A nanobody against a DNA-entry nuclease, edit by edit

The surface in question, on a DNA-entry nuclease from Bacillaceae, runs from the start of the chain across several helices and neighbouring loops. It mixes aromatic and aliphatic side chains with some polar and acidic ones. The structures and outcomes that follow all come from structure prediction, not measurement, and real binding may differ.

Target sequence: MNEPLQELLTEHIPIQYYDNGWMMYHPYFHPNHMKKYSDSDCEYLCKYYEIDGVELMSLALGRPPKSIVQKIHILKKNNLYEHYKNLNKHWL

Starting nanobody, 126 residues: QVQLVESGGGLVQAGGSLRLSCAASGRPLTGFAVGWFRQAQGKEREFVATIIWFNGSTYYTNSVKGRFTISRDDATNTVYLQMNSLKPEDTAIYYCAAGRLSPDLDFSNEKDYNYWGQGTQVTVSS

The two are predicted to dock like this:
Amino acid sequence: MNEPLQELLTEHIPIQYYDNGWMMYHPYFHPNHMKKYSDSDCEYLCKYYEIDGVELMSLALGRPPKSIVQKIHILKKNNLYEHYKNLNKHWL
Amino acid sequence: QVQLVESGGGLVQAGGSLRLSCAASGRPLTGFAVGWFRQAQGKEREFVATIIWFNGSTYYTNSVKGRFTISRDDATNTVYLQMNSLKPEDTAIYYCAAGRLSPDLDFSNEKDYNYWGQGTQVTVSS
Repeated sequence: MNEPLQELLTEHIPIQYYDNGWMMYHPYFHPNHMKKYSDSDCEYLCKYYEIDGVELMSLALGRPPKSIVQKIHILKKNNLYEHYKNLNKHWL
Repeated sequence: QVQLVESGGGLVQAGGSLRLSCAASGRPLTGFAVGWFRQAQGKEREFVATIIWFNGSTYYTNSVKGRFTISRDDATNTVYLQMNSLKPEDTAIYYCAAGRLSPDLDFSNEKDYNYWGQGTQVTVSS
């Protein structure tokens, strides 16, 4: 039996998209929307954003794609993007 | 890039238990579904169980529901499959797999999983 991720929608809330194909806010996929980014969130975001792309990063952090891009912009403006990207924490 | 290494397979009597481990390395699995497939000799590889990393949701094939439990440990980047009440028909090579999340990911379709381990043999004797 096929069980796509969309079958996780307990209230059958439809997924909506902006014209550019990015998912709009959805309570199931974006449970961390409007919550503060932790240092760990920022490290993950900055290290893997270019590898994963905005859509996967959105699902991984539970935040809309628009929020992901806005956070990246803020981190770059504040000279923190490279700081987090280069933190010396290793996954084994 | 993600490397997956299974362990914990072996020979066990019917009715017994085993716990499989899948250690992931290379990166955190936050944006992944991680699960188990199995392949009995002469059969196609079939879905067993999957866990969605970020929210902990779990899915099982019907034949293992109530007997197998999938879980994860963030601290060790490891997925476990606790297999209880084992039957001879559970005999197979068990593979750990990780797939990138998307809204249309099919948990039971092995082609939606991007990374695979080498497999660990589980043999259940009667």

Residues are numbered sequentially along each chain, not by an antibody scheme. Every edit is in the nanobody, and each step is made from, and compared with, the best design so far.

Step 1. The edits are p.Thr30Leu in CDR1 and p.Phe107Tyr in CDR3. Neither old residue has contacts to describe, since the starting design cannot be placed reliably on the target. The variant ranks far higher, and both edits are kept. Leu30 lies against the target's Tyr44, Ala60 and Trp91, and Tyr107 against its Asn2 and Leu8. Leucine plausibly suits that nonpolar cluster better than a small, polar threonine, though either edit could be behind the gain.

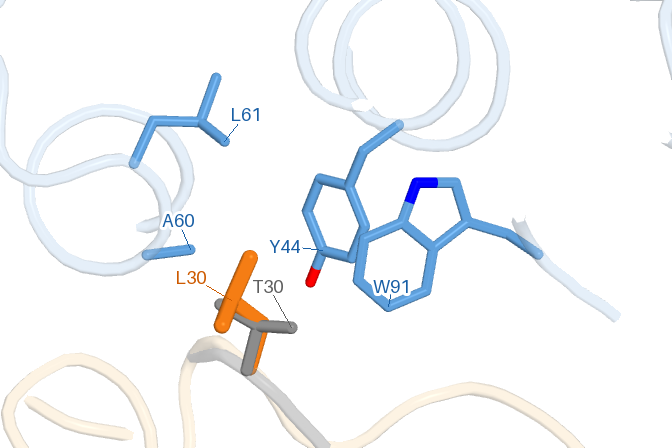
The p.Thr30Leu edit beside target Tyr44, Ala60, Leu61 and Trp91, with the old side chain gray, the new one orange and target residues blue. Here and below, any dashes link polar atoms that lie close in one sampled model; the text counts only contacts that most of the models share.

Step 2. In CDR3, p.Ser108Asp replaces a serine that rests on the target's Asn2 and hydrogen-bonds to it. The design ranks lower and is set aside. Aspartate makes the same contacts, so they offer no explanation for the drop.

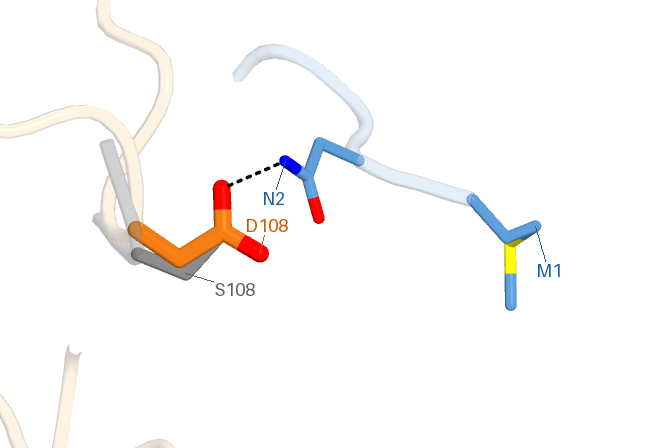
The p.Ser108Asp edit, with target Met1 and Asn2.

Step 3. The CDR1 proline changed by p.Pro28Ala sits against the target's Tyr44, Tyr48 and Trp91. This edit is predicted to impair binding. Ala28 reaches only Tyr44, and the binder's Leu30 loses Trp91, although its Gly31 gains a backbone hydrogen bond to Tyr44. Proline rings pack well on aromatic faces and restrict the backbone, and alanine probably gives up both advantages.

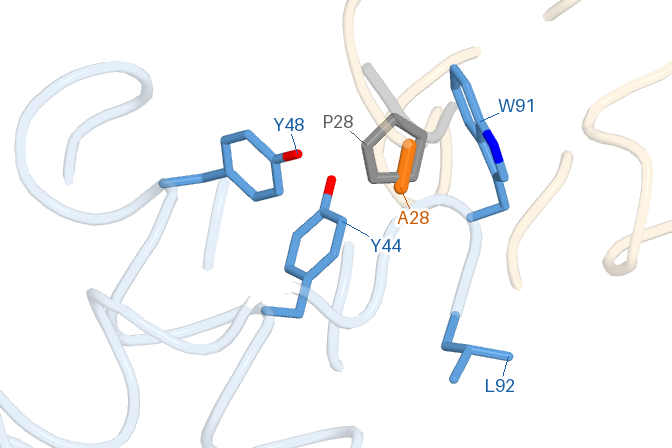
The p.Pro28Ala edit, with target Tyr44, Tyr48, Trp91 and Leu92.

Step 4. Here p.Pro28Leu alters the same proline, while p.Tyr107Phe removes the hydroxyl from the CDR3 tyrosine touching the target's Asn2 and Leu8. The pair ranks far lower. Leu28 keeps Tyr44 and Trp91 but misses Tyr48, and Phe107 keeps only Leu8. The binder's Leu30 and Gly31 gain backbone hydrogen bonds to Tyr44, but Leu30 loses Trp91 and the binder's Ile52 loses target Leu5. A larger nonpolar side chain may be no substitute for proline's shape, though the missing hydroxyl could also matter.

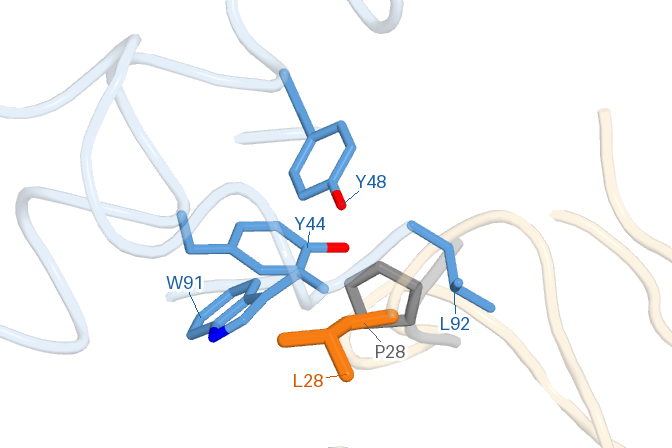
The p.Pro28Leu edit, with target Tyr44, Tyr48, Trp91 and Leu92.

Step 5. Two CDR3 residues change: p.Arg100Met, where arginine leans on the target's Leu56, and p.Ser108Gly, where serine hydrogen-bonds to its Asn2. The result ranks lower. Met100 still meets Leu56, but Gly108 only grazes Asn2. In CDR1, Leu30 again loses Trp91 as Gly31 bonds to Tyr44. Losing the serine's hydrogen bond may contribute, but the edits cannot be separated.

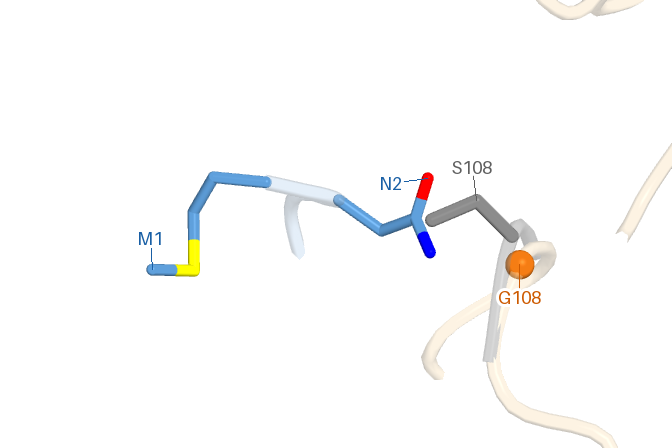
The p.Ser108Gly edit, with target Met1 and Asn2.

Step 6. Also in CDR3, p.Ser102Gly removes a side chain that brushes the target's Leu5 and Leu59. With it, p.Leu105Asn replaces a leucine that packs against Leu5 and shares a backbone-to-backbone hydrogen bond with it. The design ranks far lower, and no dependable pose remains. Asparagine is a poor partner for a leucine side chain and glycine can loosen a loop, so either might be responsible.

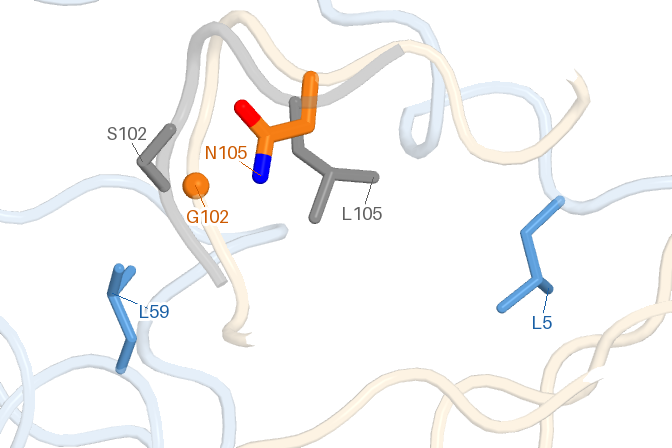
The p.Leu105Asn and p.Ser102Gly edits, with target Leu5 and Leu59.

Step 7. With p.Leu30Asp, a carboxylate takes the place of the CDR1 leucine lying against the target's Tyr44, Ala60 and Trp91. This is predicted to impair binding severely. Asp30 retains only Tyr44, and the binder's Arg100 leaves target Leu56. New contacts, from the binder's Gly31 backbone to Tyr44 and its Phe54 to Ala60, do not compensate. As a lone edit, this is good evidence for leucine here, probably because the cluster rewards nonpolar bulk and offers little to a charge.

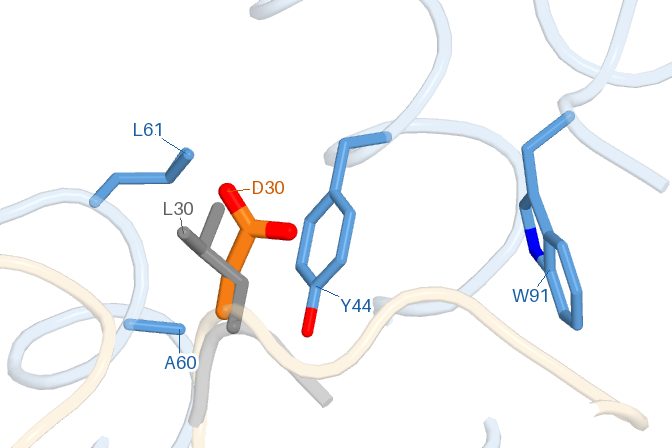
The p.Leu30Asp edit, with target Tyr44, Ala60, Leu61 and Trp91.

Step 8. The edit p.Leu30Thr returns that same leucine to threonine, and p.Leu105Gly strips the CDR3 side chain resting on the target's Leu5. The variant ranks far lower and cannot be placed with any confidence. Nonpolar packing is presumably lost in both loops, and the share due to each is unknown.

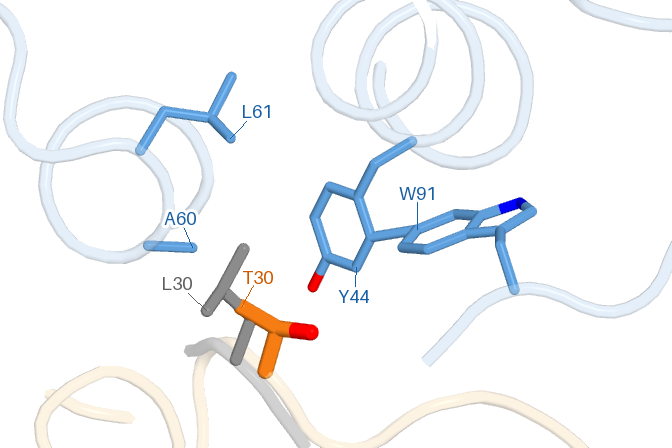
The p.Leu30Thr edit, with target Tyr44, Ala60, Leu61 and Trp91.

Step 9. In CDR3, p.Tyr107Trp enlarges the ring that touches the target's Asn2 and Leu8. It ranks lower. Trp107 holds Leu8 and trades Asn2 for Leu5, while the binder's Phe54 picks up target Leu59 and Ala60. Extra nonpolar contact is no guarantee of a gain. Both tryptophan and phenylalanine lose Asn2, which suggests that tyrosine's polar tip suits this edge of the site.

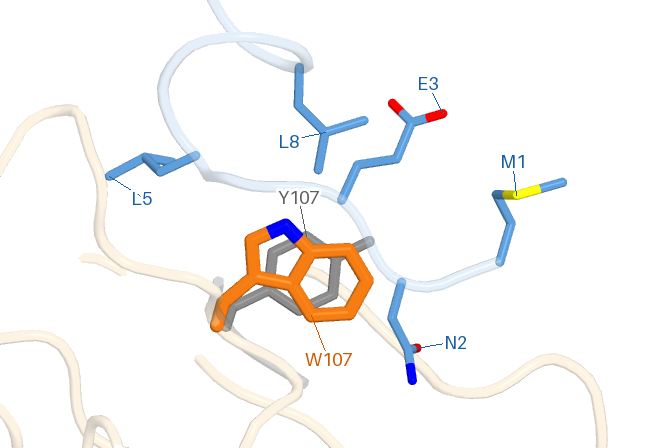
The p.Tyr107Trp edit, with target Met1, Asn2, Glu3, Leu5 and Leu8.

Step 10. The CDR1 glycine changed by p.Gly31Pro makes only glancing contact with the target's Tyr44, Leu56 and Ala60. The edit is predicted to improve binding and enters the best design so far. The new proline settles onto Leu56 and Ala60, and the binder's Pro103 gains a backbone-to-backbone hydrogen bond with target Leu5. The ring likely fills nonpolar space that glycine left open, while stiffening the loop.

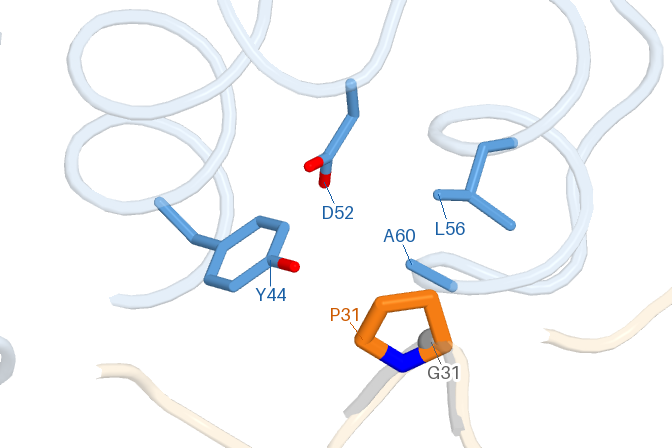
The p.Gly31Pro edit, with target Tyr44, Asp52, Leu56 and Ala60.

Step 11. In CDR2, p.Tyr59Val shortens a residue lying on the target's Leu8. In CDR3, p.Pro103Leu replaces a proline that packs against target Gln6 and Ile15 and hydrogen-bonds to the backbones of Leu5 and Gln6. Together they rank far lower. Val59 keeps Leu8, and Leu103 touches Ile15 and Phe29 but lacks the backbone bonds. Nearby, the binder's Asp104 and Asp106 lose hydrogen bonds to Gln6 and the Glu3 backbone respectively, and its Leu105 stops packing on Leu5. That pattern suggests a displaced CDR3, without clearing the valine.

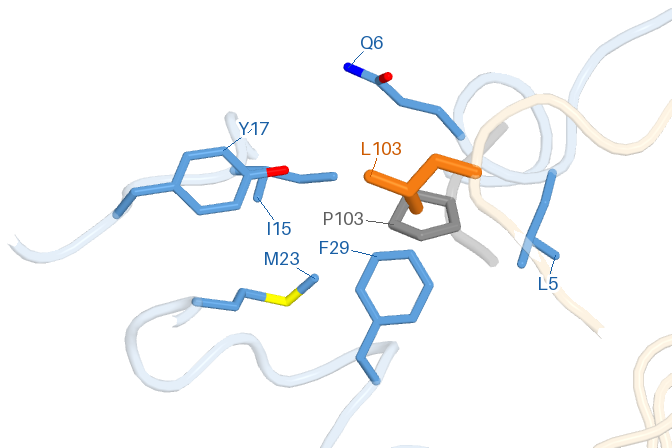
The p.Pro103Leu edit, with target Leu5, Gln6, Ile15, Tyr17, Met23 and Phe29.

Step 12. The edit p.Asn55Ser changes a CDR2 residue that skims the target's Tyr28. Alongside it, p.Asp106Leu replaces a CDR3 aspartate that touches target Asn2 and Glu3 and hydrogen-bonds to the Glu3 backbone. The pair is predicted to impair binding. Ser55 has no lasting contact, while Leu106 covers Asn2, Glu3 and Pro4 without the hydrogen bond. This polar stretch may prefer a polar partner, although neither edit is tested alone.

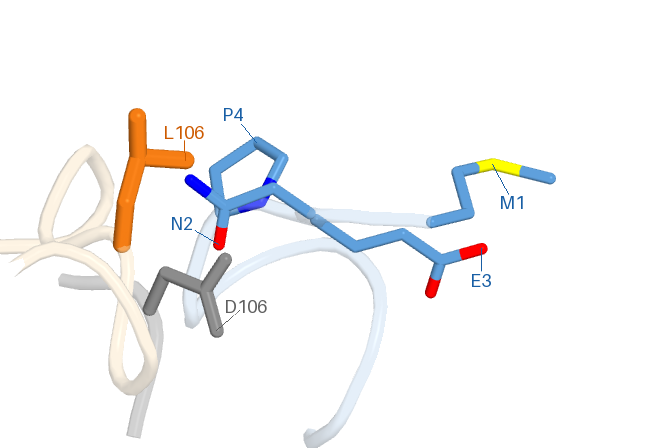
The p.Asp106Leu edit, with target Met1, Asn2, Glu3 and Pro4.

Step 13. In CDR2, p.Phe54Leu removes a ring that lies against the target's Phe29, Pro31 and Gly62. In CDR3, p.Leu105His alters the leucine paired with target Leu5. The design ranks far lower. Leu54 only brushes Leu59 and Ala60, and His105 keeps the backbone bond to Leu5 but not the packing. The binder's Tyr107 gains Leu5, but its Pro103 loses the Leu5 bond and Gln6 packing, and its Asp106 loses the Glu3 bond. Every replacement of Leu105 has accompanied a large drop, hinting that it helps seat CDR3, though another edit was always present.

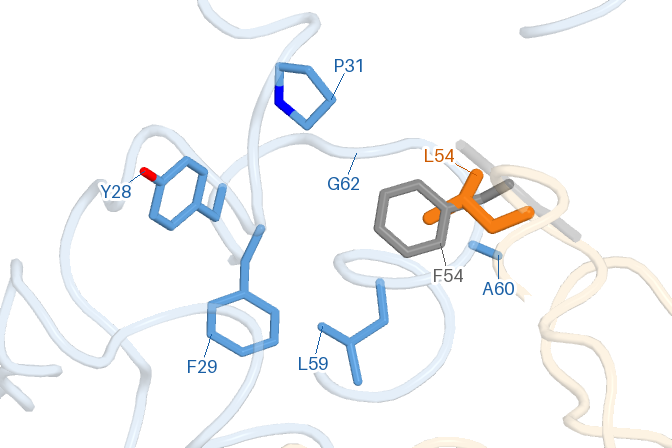
The p.Phe54Leu edit, with target Tyr28, Phe29, Pro31, Leu59, Ala60 and Gly62.

Step 14. Charges arrive through p.Pro28Arg, at the CDR1 proline against the target's Tyr44, Tyr48 and Trp91, and p.Leu101Asp, at a CDR3 leucine against its Leu59. The variant ranks far lower, with no trustworthy pose. Each edit puts a charge where a nonpolar residue was packed, and either could plausibly unseat the binder.

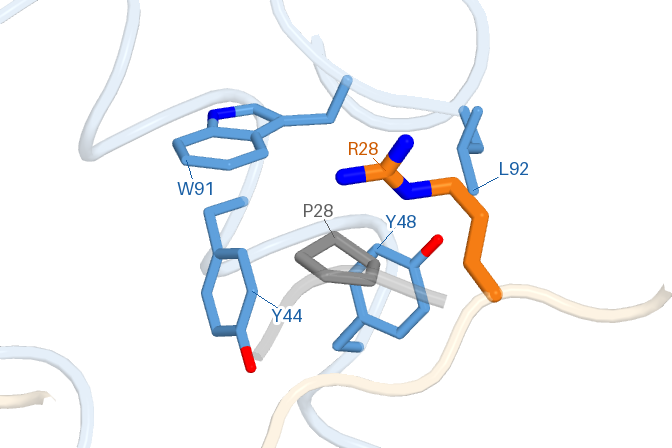
The p.Pro28Arg edit, with the variant laid onto the earlier design's pose beside target Tyr44, Tyr48, Trp91 and Leu92.

Step 15. The edit p.Gly26Phe adds a ring at a CDR1 position with no persistent target contact, and p.Arg100Pro replaces the CDR3 arginine on target Leu56. This ranks lower. Phe26 just reaches Tyr48, and Pro100 keeps Leu56. Elsewhere the binder's Leu30 loses Trp91, Pro103 loses Ile15 and Asp106 loses its bond to the Glu3 backbone. Removing a glycine and adding a proline both restrict the backbone, which may shift the loops.

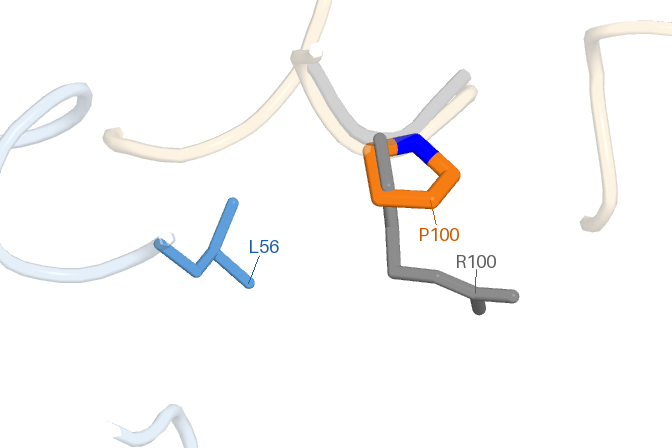
The p.Arg100Pro edit, with target Leu56.

Step 16. The edit p.Ser108Asp returns, now in a design where the serine hydrogen-bonds to the backbone of the target's Met1. Once more it ranks lower. Asp108 packs against Asn2 and hydrogen-bonds to it, but the binder's Pro103 loses its backbone bond to Leu5 and its Asp106 loses hold of Glu3. The new contact may come at the expense of the rest of CDR3.

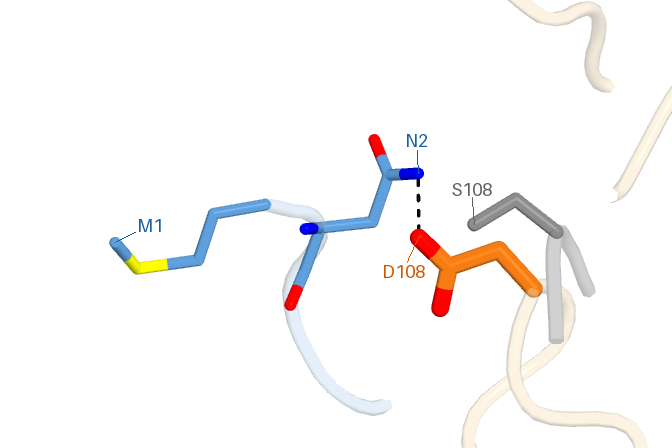
The p.Ser108Asp edit, with target Met1 and Asn2.

Step 17. The same p.Ser108Asp, removing the serine bonded to target Met1, is paired with p.Phe54Ser, removing the CDR2 ring from target Phe29, Pro31 and Gly62. The combination ranks higher, and both edits are carried forward. Ser54 sits against Ala60, Asp108 only grazes Asn2, and the binder's Pro103 gains Met23 while losing its bond to Leu5. The binder's Ile52 and Tyr59 also leave target Leu5 and Leu8. Since p.Ser108Asp alone ranks lower in this background, the gain points to Ser54, by itself or with the aspartate. A small side chain perhaps lets the binder settle differently, but the contacts do not establish why it is favored.

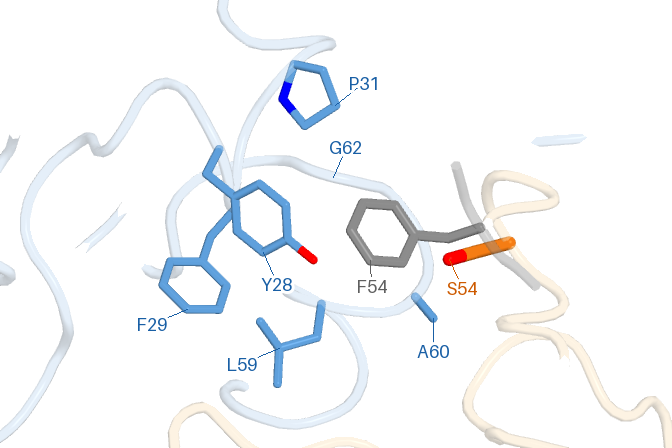
The p.Phe54Ser edit, with target Tyr28, Phe29, Pro31, Leu59, Ala60 and Gly62.

Step 18. Next, p.Leu30Ser shrinks the CDR1 leucine on the target's Tyr44, Ala60 and Trp91, and p.Asp108Met replaces the aspartate grazing its Asn2. The edits are predicted to impair binding. Ser30 keeps only Tyr44, Met108 has no stable contact, and the binder's Arg27 loses a hydrogen bond to Tyr44. The binder's Ser54 gains a bond to the Ala60 backbone and its Pro103 reaches Phe29. The lost leucine packing is a likely cost, in line with step 7, though it is not isolated here.

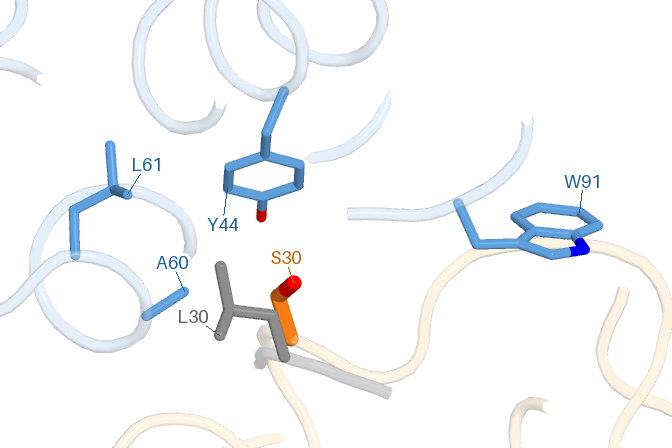
The p.Leu30Ser edit, with target Tyr44, Ala60, Leu61 and Trp91.

Step 19. In CDR1, p.Arg27Gln replaces an arginine that hydrogen-bonds to the target's Tyr44, lies along Tyr48 and forms a salt bridge with Asp52. In CDR3, p.Pro103Met replaces the proline on target Met23. The design ranks far lower. Gln27 makes only faint contact with Asp52, Met103 touches Met23 and Phe29, and the binder's Leu30 loses Trp91. Glutamine lacks arginine's charge and reach, which may explain much of the drop, but losing the proline's constraint could contribute too.

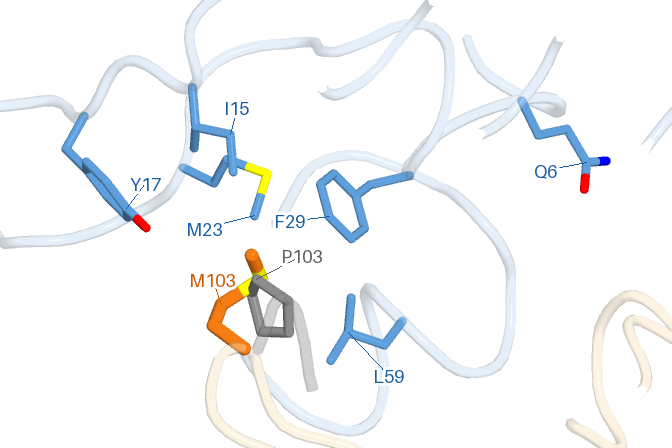
The p.Pro103Met edit, with target Gln6, Ile15, Tyr17, Met23, Phe29 and Leu59.

The best design overall comes from step 17 and carries p.Thr30Leu, p.Gly31Pro, p.Phe54Ser, p.Phe107Tyr and p.Ser108Asp. It ranks far higher than the start, and its interface is predicted with confidence.

Final sequence: QVQLVESGGGLVQAGGSLRLSCAASGRPLLPFAVGWFRQAQGKEREFVATIIWSNGSTYYTNSVKGRFTISRDDATNTVYLQMNSLKPEDTAIYYCAAGRLSPDLDYDNEKDYNYWGQGTQVTVSS

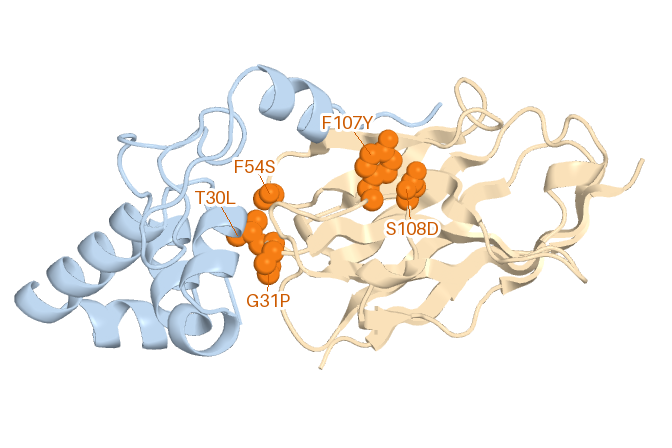
The whole final complex, with the target pale blue, the binder pale orange and side chains that differ from the start as orange spheres.

The predictions favor a binder whose CDR1 fits closely against the target's aromatic cluster. That means proline at binder position 28 against Tyr44, Tyr48 and Trp91, leucine at 30 against Tyr44, Ala60 and Trp91, and proline at 31 on Leu56. Each is supported by a single-edit comparison. Arginine at 27 adds a salt bridge to target Asp52 and contacts with the tyrosines, and CDR2 does best with a small serine at 54, beside target Ala60.

In the final CDR3, Arg100 packs on target Leu56, Leu101 on Leu59, Pro103 on Met23 and Tyr107 on Pro4. Tyrosine is favored over tryptophan at 107, while the case for the others, and for keeping Leu105, rests on paired edits. Asp108 is carried along with no shown benefit of its own. The predictions argue against small polar or charged residues at 30 and probably a charge at 101, against replacing the prolines at 28 and 103, and against adding bulk at the cost of existing hydrogen bonds.